Target, a bacterial methylglyoxal synthase: MKIALIAHDKKKDLIIEFSKLHEAYLKTHQLYATGTTGKKIMEHTNLSVNLKKSGPLGGDQEIGSMIANGKIDMVIFFRDPLTAQPHEPDVSALLRLCDVYNIPLATNPKAAELFLGELKSK

Starting minibinder: SNLSPEEIAREALKIARAYSSGEISFEEFVRNMSRFYERFEIYNDWARFLLFITVLAYKKGLISDREFLRDAKNIIRYARQ

Computed backbone of the complex, before any changes:
């Protein structure tokens, strides 16, 4: 599968720990991440994360481009737990886009585990 | 760049409208977003990803101009902290 890994700044440690814990499952897939997230994952694991462009176009535009072209099979997206606060970025656009493209979206570690285990075991 | 988050969000909407209307290609949209990030010093990977996604949702007709401006403003405000 082609898996996108994105995390809010406050959840970068969570997605790094998730990647360490599930390295064996993730290693069998093509991984894409936003630039800072991808670099930190590779610093703490033996995973290969595709960043393709290191400048202003980093992994963030690459993942967006792949979604627009139907090239992403799954998104792991660990968001800020305080999303109801005023002035926090709204993530509903991503949710709607994943619905339109029929892309599985996991917003927490348990959901991501299920998607990885079920897709792989079946 | 001395523009407010609201003024910067309006600049992003110009790119979104041009892409949505077909005035610019997907490749031109990507280049315009790169120049936008550089111009307004948006370095945060989360913010850049969400802004890009917000344009894609706008292109698909999933959000209005008003929703776009609200969401883009909030993302830009977050990125400048």
């Amino acid at each position: 599968m082609k898996i996108a890994l994105i995390a809010h700044d406050k959840k970068k440690d969570l997605i790094i720990e998730f990647s360490k814990l599930h390295e064996a499952y993730l290693k069998t897939h093509q991984l894409y991440a936003t630039g800072t997230t991808g670099k930190k994952i590779m610093e703490h694991t033996n995973l290969s994360v595709n960043l393709k462009k290191s400048g202003p176009l980093g992994g963030d535009q690459e993942i967006g481009s792949m979604i627009a072209n139907g090239k992403i099979d799954m998104v792991i997206f660990f968001r800020d737990p305080l999303t109801a606060q005023p002035h926090e970025p709204d993530v509903s656009a991503l949710l709607r886009l994943c619905d339109v493209y029929n892309i599985p979206l996991a917003t927490n570690p348990k959901a991501a585990e299920l998607f990885l285990g079920e897709l792989k075991s079946k | 760049s001395n523009l407010s988050p609201e003024e910067i969000a309006r600049e992003a909407l110009k790119i979104a409208r041009a892409y949505s209307s077909g005035e610019i290609s997907f490749e031109e949209f990507v280049r315009n977003m790169s120049r936008f990030y550089e111009r307004f010093e948006i370095y945060n990977d989360w913010a850049r990803f969400l802004l890009f996604i917000t344009v894609l949702a706008y292109k698909k007709g999933l959000i209005s101009d008003r929703e776009f401006l609200r969401d883009a403003k909030n993302i830009i405000r977050y990125a400048r902290q």

The site has a nonpolar floor formed by the target's Ile6, Phe77, Ala93, Leu94 and Leu97, with Gly64 and Ala68 along one side. Around it lie the charged Asp9, Lys12, Asp60, Asp90 and Arg96. The binder lays its third helix across this floor, flanked by its second and fourth. Every structure and every effect on binding described here is predicted by a computational model, not measured.

## Variant 1: D71I

The calculation favors D71I. Asp71, on the binder's fourth helix, sits near the like charge of target Asp90, whereas isoleucine rests against that residue, probably relieving a repulsion. This variant becomes the baseline.

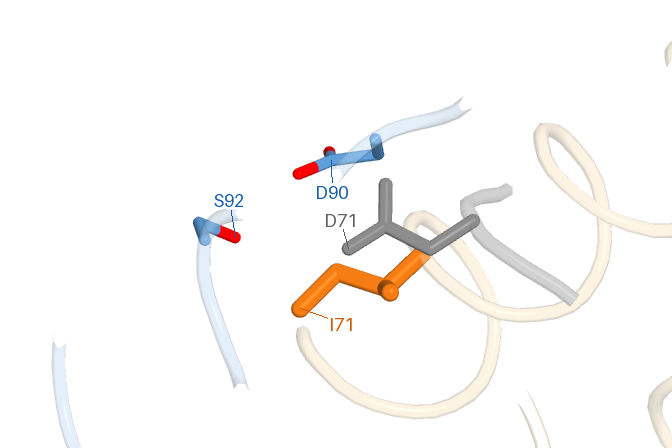
D71I beside Asp90 and Ser92, with the old side chain gray, the new one orange and target residues blue. Throughout, dashed lines are the polar contacts of just the one model drawn; only those that persist from model to model count as bonds in the text.

## Variant 2: L62R and Q81N

Together, L62R and Q81N are strongly disfavored. The binder's loop residue Leu62 lies against target Arg96, Leu97 and Val100, while Gln81 only grazes the target. The model cannot place this variant reliably. A positive charge beside Arg96 is the likelier cause, though neither mutation is tested alone.

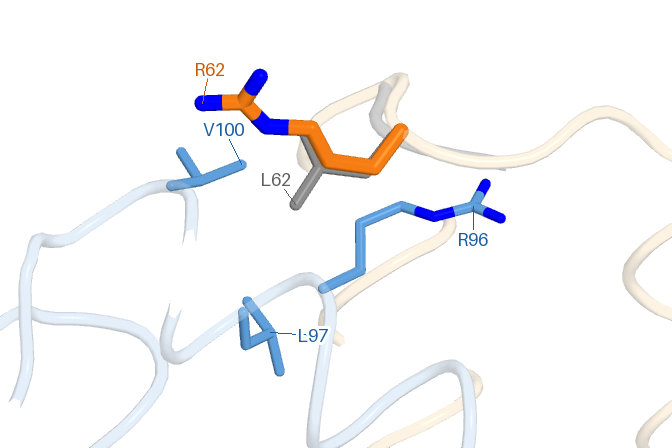
L62R laid onto the earlier pose, with target Arg96, Leu97 and Val100.

## Variant 3: I63N

I63N is disfavored by the calculation. Ile63, in the same binder loop, leans on target Arg96, which asparagine scarcely reaches. The nonpolar part of that arginine may be worth covering.

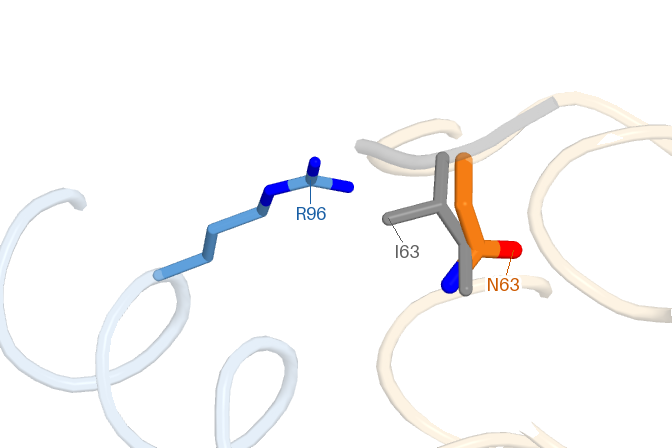
I63N beside target Arg96.

## Variant 4: A57L

The calculation strongly disfavors A57L. Ala57, on the third helix, touches target Leu97. Leucine adds Ala93, but binder residues 50, 53 and 54 lose their respective contacts with target Val91, Gly64 and Ala93. The extra bulk seems to prop the helix away from the floor.

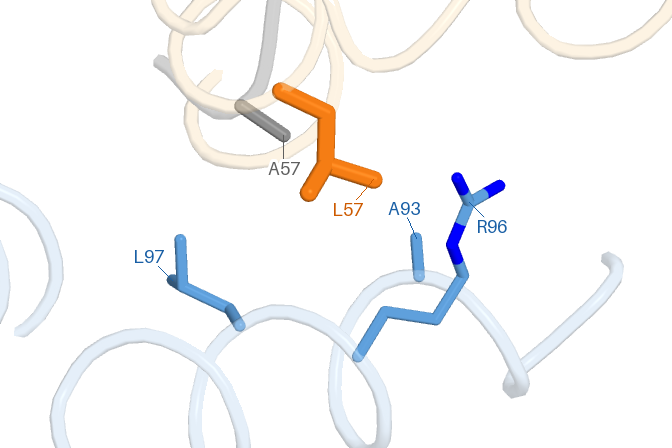
A57L with target Ala93, Arg96 and Leu97.

## Variant 5: L56M

L56M makes essentially no difference to the calculation. Leu56, on the third helix, covers target Gly64 and Ala68, and methionine keeps only Ala68. A flexible nonpolar replacement appears tolerable, but the baseline retains leucine.

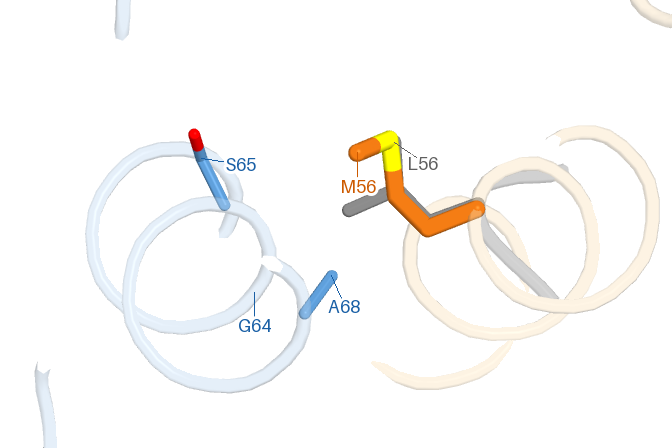
L56M with target Gly64, Ser65 and Ala68.

## Variant 6: R48H and I71V

The pair R48H and I71V is disfavored. At binder position 48, arginine and histidine both merely brush target Asp60, and Val71 meets target Asp90 as isoleucine does. These contacts do not explain the decline.

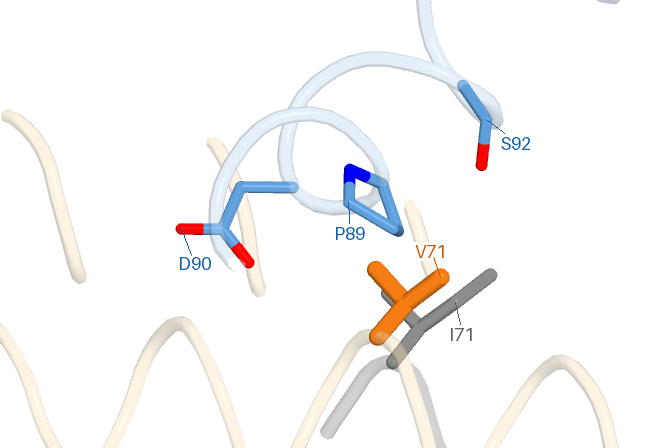
I71V with target Pro89, Asp90 and Ser92.

## Variant 7: L56Q

L56Q is heavily disfavored, and no dependable binding mode emerges. Glutamine is close in size to the tolerated methionine, which points to polarity: the surface at target Gly64 and Ala68 probably offers an amide little to repay the water it sheds.

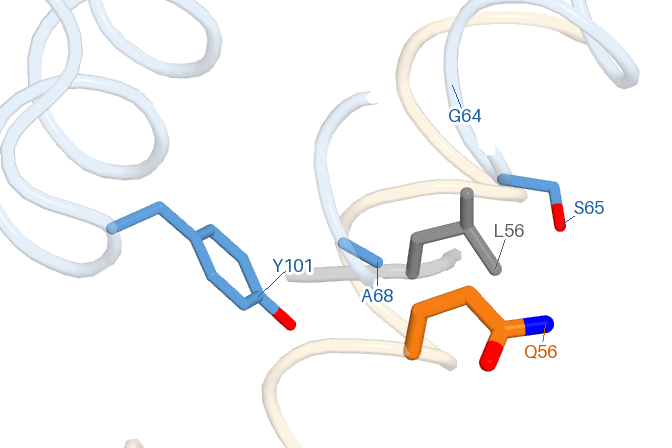
L56Q with target Gly64, Ser65, Ala68 and Tyr101.

## Variant 8: A57I

A57I is disfavored by a wide margin. Isoleucine reaches target Ala93 and Arg96 as well as Leu97, yet binder Ile53 leaves target Gly64, Thr54 leaves target Ala93, and the Leu62 backbone loses its hydrogen bond to target Arg96. As with leucine, there seems to be too little room.

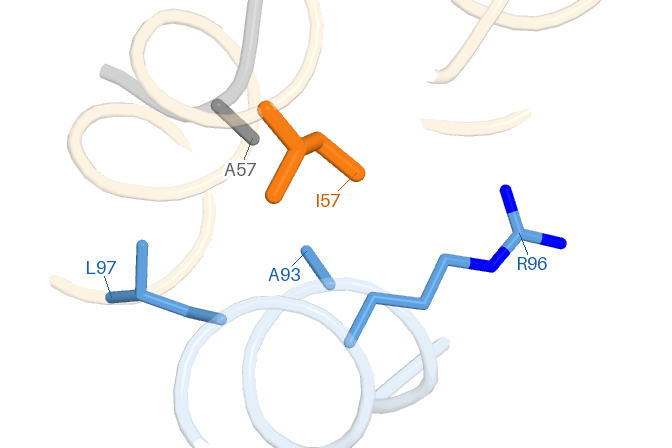
A57I with target Ala93, Arg96 and Leu97.

## Variant 9: K60R

The calculation disfavors K60R. Lys60, at the end of the third helix, touches target Ala68 and Tyr101 and hydrogen-bonds to Asn69 and the Ala68 backbone. Arginine keeps all this and adds a bond to Tyr101, so the contacts leave the result unexplained.

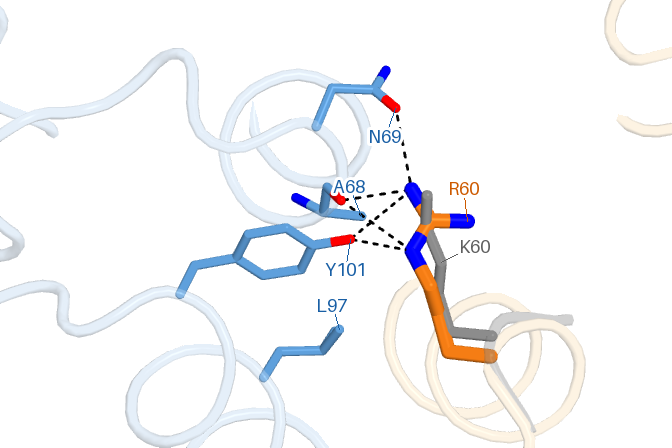
K60R with target Ala68, Asn69, Leu97 and Tyr101.

## Variant 10: F49E

F49E is sharply disfavored. Phe49, on the third helix, nestles among target Ile6, Thr34, Asp60, Ile63 and Leu94, and with glutamate the predicted complex becomes uncertain. Burying a carboxylate in a largely nonpolar pocket, next to an aspartate, is presumably costly.

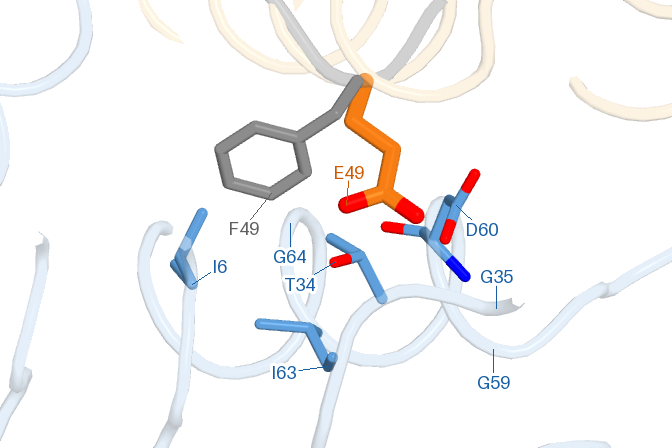
F49E laid onto the earlier pose, with target residues including Ile6, Thr34, Asp60 and Ile63.

## Variant 11: F49Y and L56Y

Combining F49Y with L56Y is disfavored. Binder Tyr49 keeps target Ile6 and Thr34 but trades Asp60, Ile63 and Leu94 for Ser54, while Tyr56 adds target Ser65. Binder Phe52 also shifts from target Gln61 to Gly55 and Pro56. Either larger side chain could be reseating the helix.

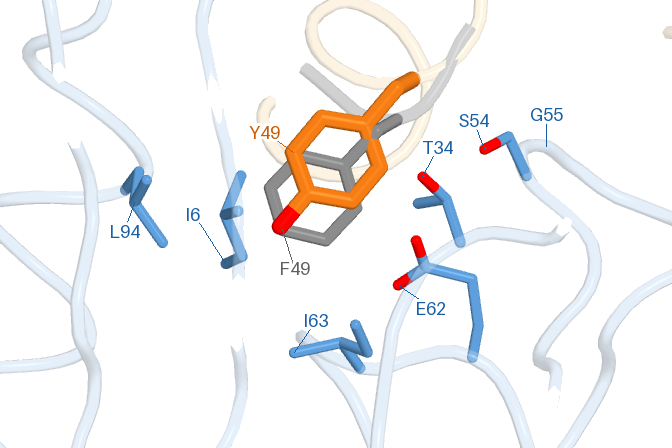
F49Y with target residues including Ile6, Thr34, Ser54, Ile63 and Leu94.

## Variant 12: I53N and Q81Y

I53N with Q81Y is strongly disfavored, leaving the binder without a credible placement. Its Ile53 sits centrally, on target Gly64, Ala93, Leu94 and Leu97, whereas Gln81 is peripheral. A polar amide on the nonpolar floor is the natural suspect, although Tyr81 may contribute.

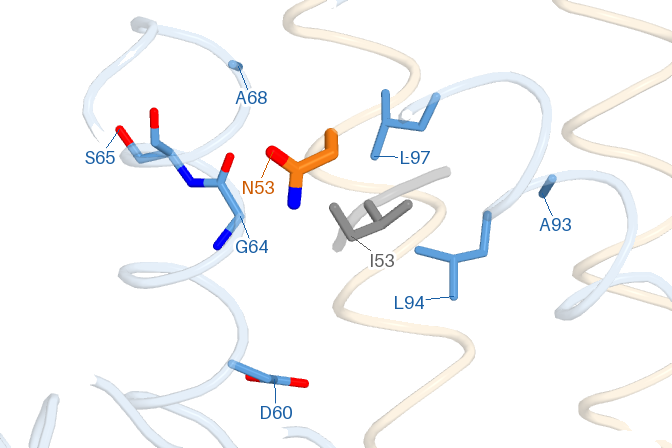
I53N with target residues including Gly64, Ala93, Leu94 and Leu97.

## Variant 13: L62Y and I71Y

The calculation disfavors L62Y paired with I71Y. Binder Tyr62 keeps its backbone bond to target Arg96 but no longer lies against it. Tyr71 extends to target Ser92, and the salt bridge from binder Arg70 to target Asp90 disappears. Either ring may crowd this edge of the site.

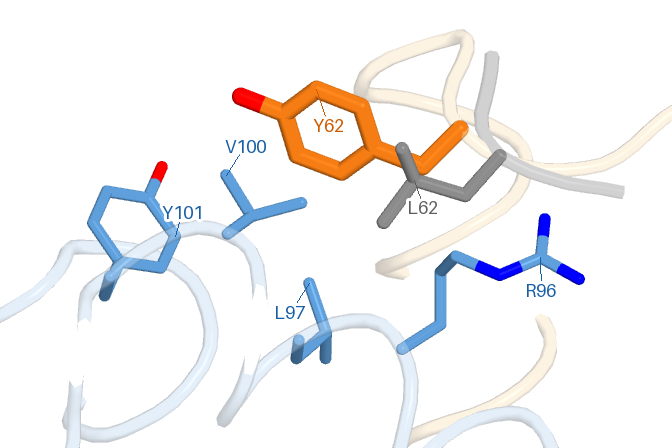
L62Y with target Arg96, Leu97, Val100 and Tyr101.

## Variant 14: I53V and N74S

I53V together with N74S is favored. Binder Val53 gives up target Gly64 but holds Ala93, Leu94 and Leu97. On the fourth helix, Ser74 drops asparagine's contacts with target Gln85 and Pro89 while keeping the bond to the Asp90 backbone. Binder Phe49 now reaches target Phe77, so the smaller side chains may permit closer seating. Both mutations enter the baseline, their separate effects unknown.

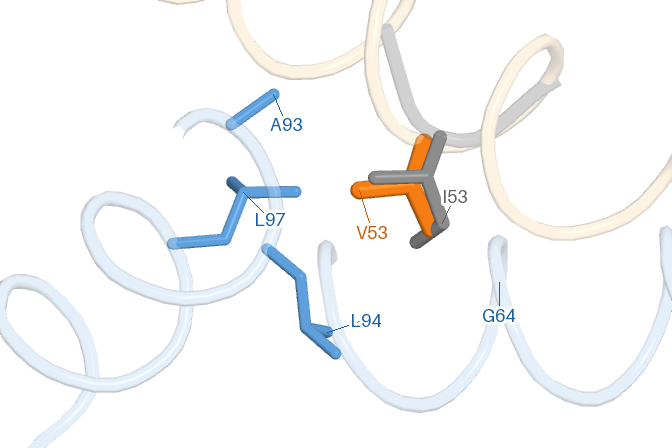
I53V with target Gly64, Ala93, Leu94 and Leu97.

## Variant 15: L50V and V53I

Making L50V while restoring isoleucine through V53I is disfavored. Binder Val50 keeps target Phe77 and Val91 but loses leucine's reach to Pro89, and Ile53 lacks valine's contact with target Ala93. Either change could loosen the fit along the floor.

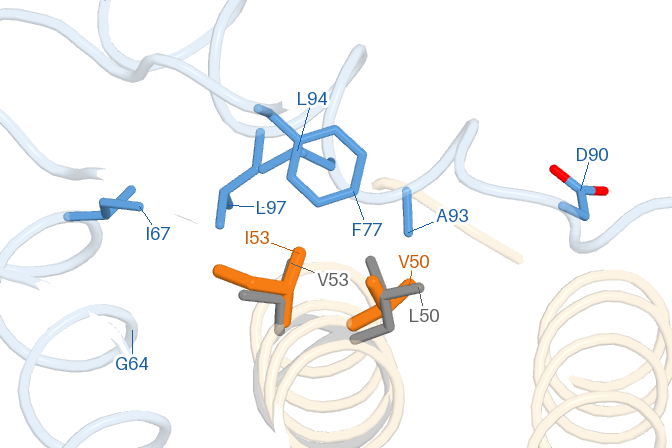
V53I and L50V with target residues including Phe77, Ala93, Leu94 and Leu97.

## Variant 16: K60Y

K60Y is disfavored, and by a large amount. In the current baseline, binder Lys60 touches and hydrogen-bonds to target Tyr101. Tyrosine meets only Ala68, and binder Ala57 parts from target Leu97. Taken with K60R, this suggests that a slender side chain fits best.

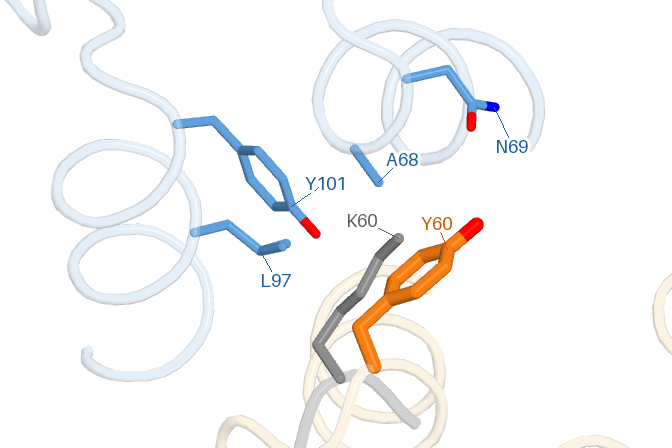
K60Y with target Ala68, Asn69, Leu97 and Tyr101.

## Variant 17: W46D

The calculation favors W46D. Trp46, early in the third helix, spreads over target Ile6 to His8, Phe77 to Arg79, and Pro89. Aspartate keeps only Ala7 and Phe77 and approaches the like charge of Asp9, so its own contacts do not explain the gain. Removing bulk may help its neighbors settle, since binder Phe49 gains target Thr34 and Leu50 gains target Leu94. The baseline adopts Asp46.

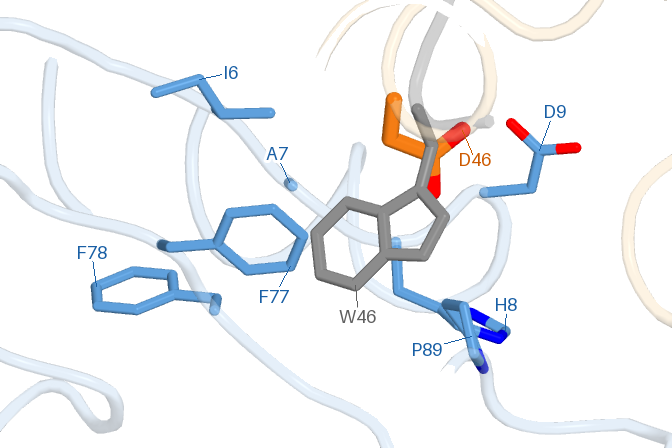
W46D with target residues including Ala7, His8, Asp9 and Phe77.

## Variant 18: V30A and N44K

V30A combined with N44K is favored. On the binder's second helix, Ala30 exchanges valine's contacts with target Pro56 and Leu57 for a backbone hydrogen bond to Gln61. In the following loop, Lys44 rests against target Asp9, where asparagine made a hydrogen bond. Binder Asp45 and Asp46 no longer crowd that acid, so better charge balance is plausible, though neither mutation is isolated. Both are kept.

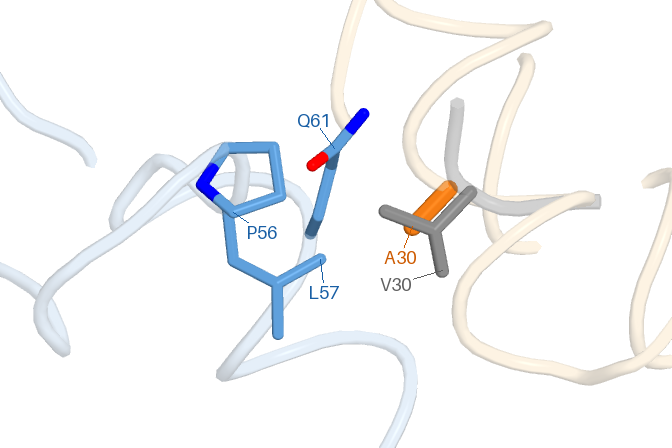
V30A with target Pro56, Leu57 and Gln61.

## What the target asks of a binder

The best design is variant 18, carrying V30A, N44K, W46D, I53V, D71I and N74S. The calculation strongly favors it over the start and models its interface with confidence.

Final sequence: SNLSPEEIAREALKIARAYSSGEISFEEFARNMSRFYERFEIYKDDARFLLFVTVLAYKKGLISDREFLRIAKSIIRYARQ

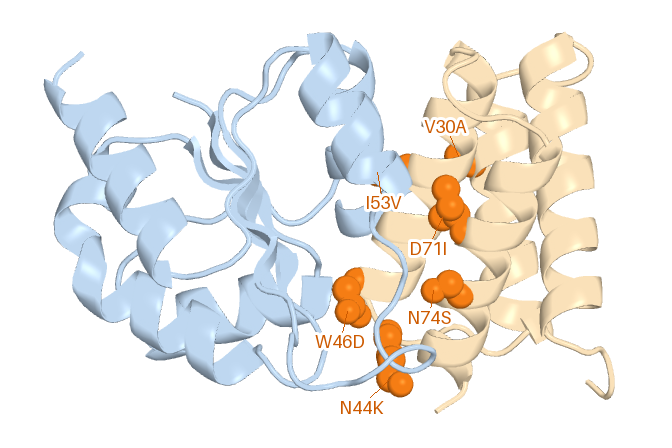
The final complex, with the target pale blue, the binder pale orange and side chains that differ from the start as orange spheres.

The predictions favor a closely seated third helix with a nonpolar core: phenylalanine at binder position 49, leucine at 50, valine at 53, leucine or methionine at 56, and a small alanine at 57. Just beyond, Leu62 and Ile63 cover target Arg96, and isoleucine suits position 71 better than an acid facing target Asp90.

Polar residues hold the rim. Binder Lys60 bonds to target Tyr101, while the unvaried Asp45 and Glu67 form salt bridges with target Lys12 and Arg96. Aspartate is preferred to tryptophan at 46, and Ala30, Lys44 and Ser74, like Val53, have support only from paired mutations.

The predictions argue against polar or charged groups at 49, 56 and probably 53, against added bulk at 57 and 60, and tentatively against arginine at 62. Extra contacts at one position are a poor guide here, because the seating of the whole helix appears to matter more.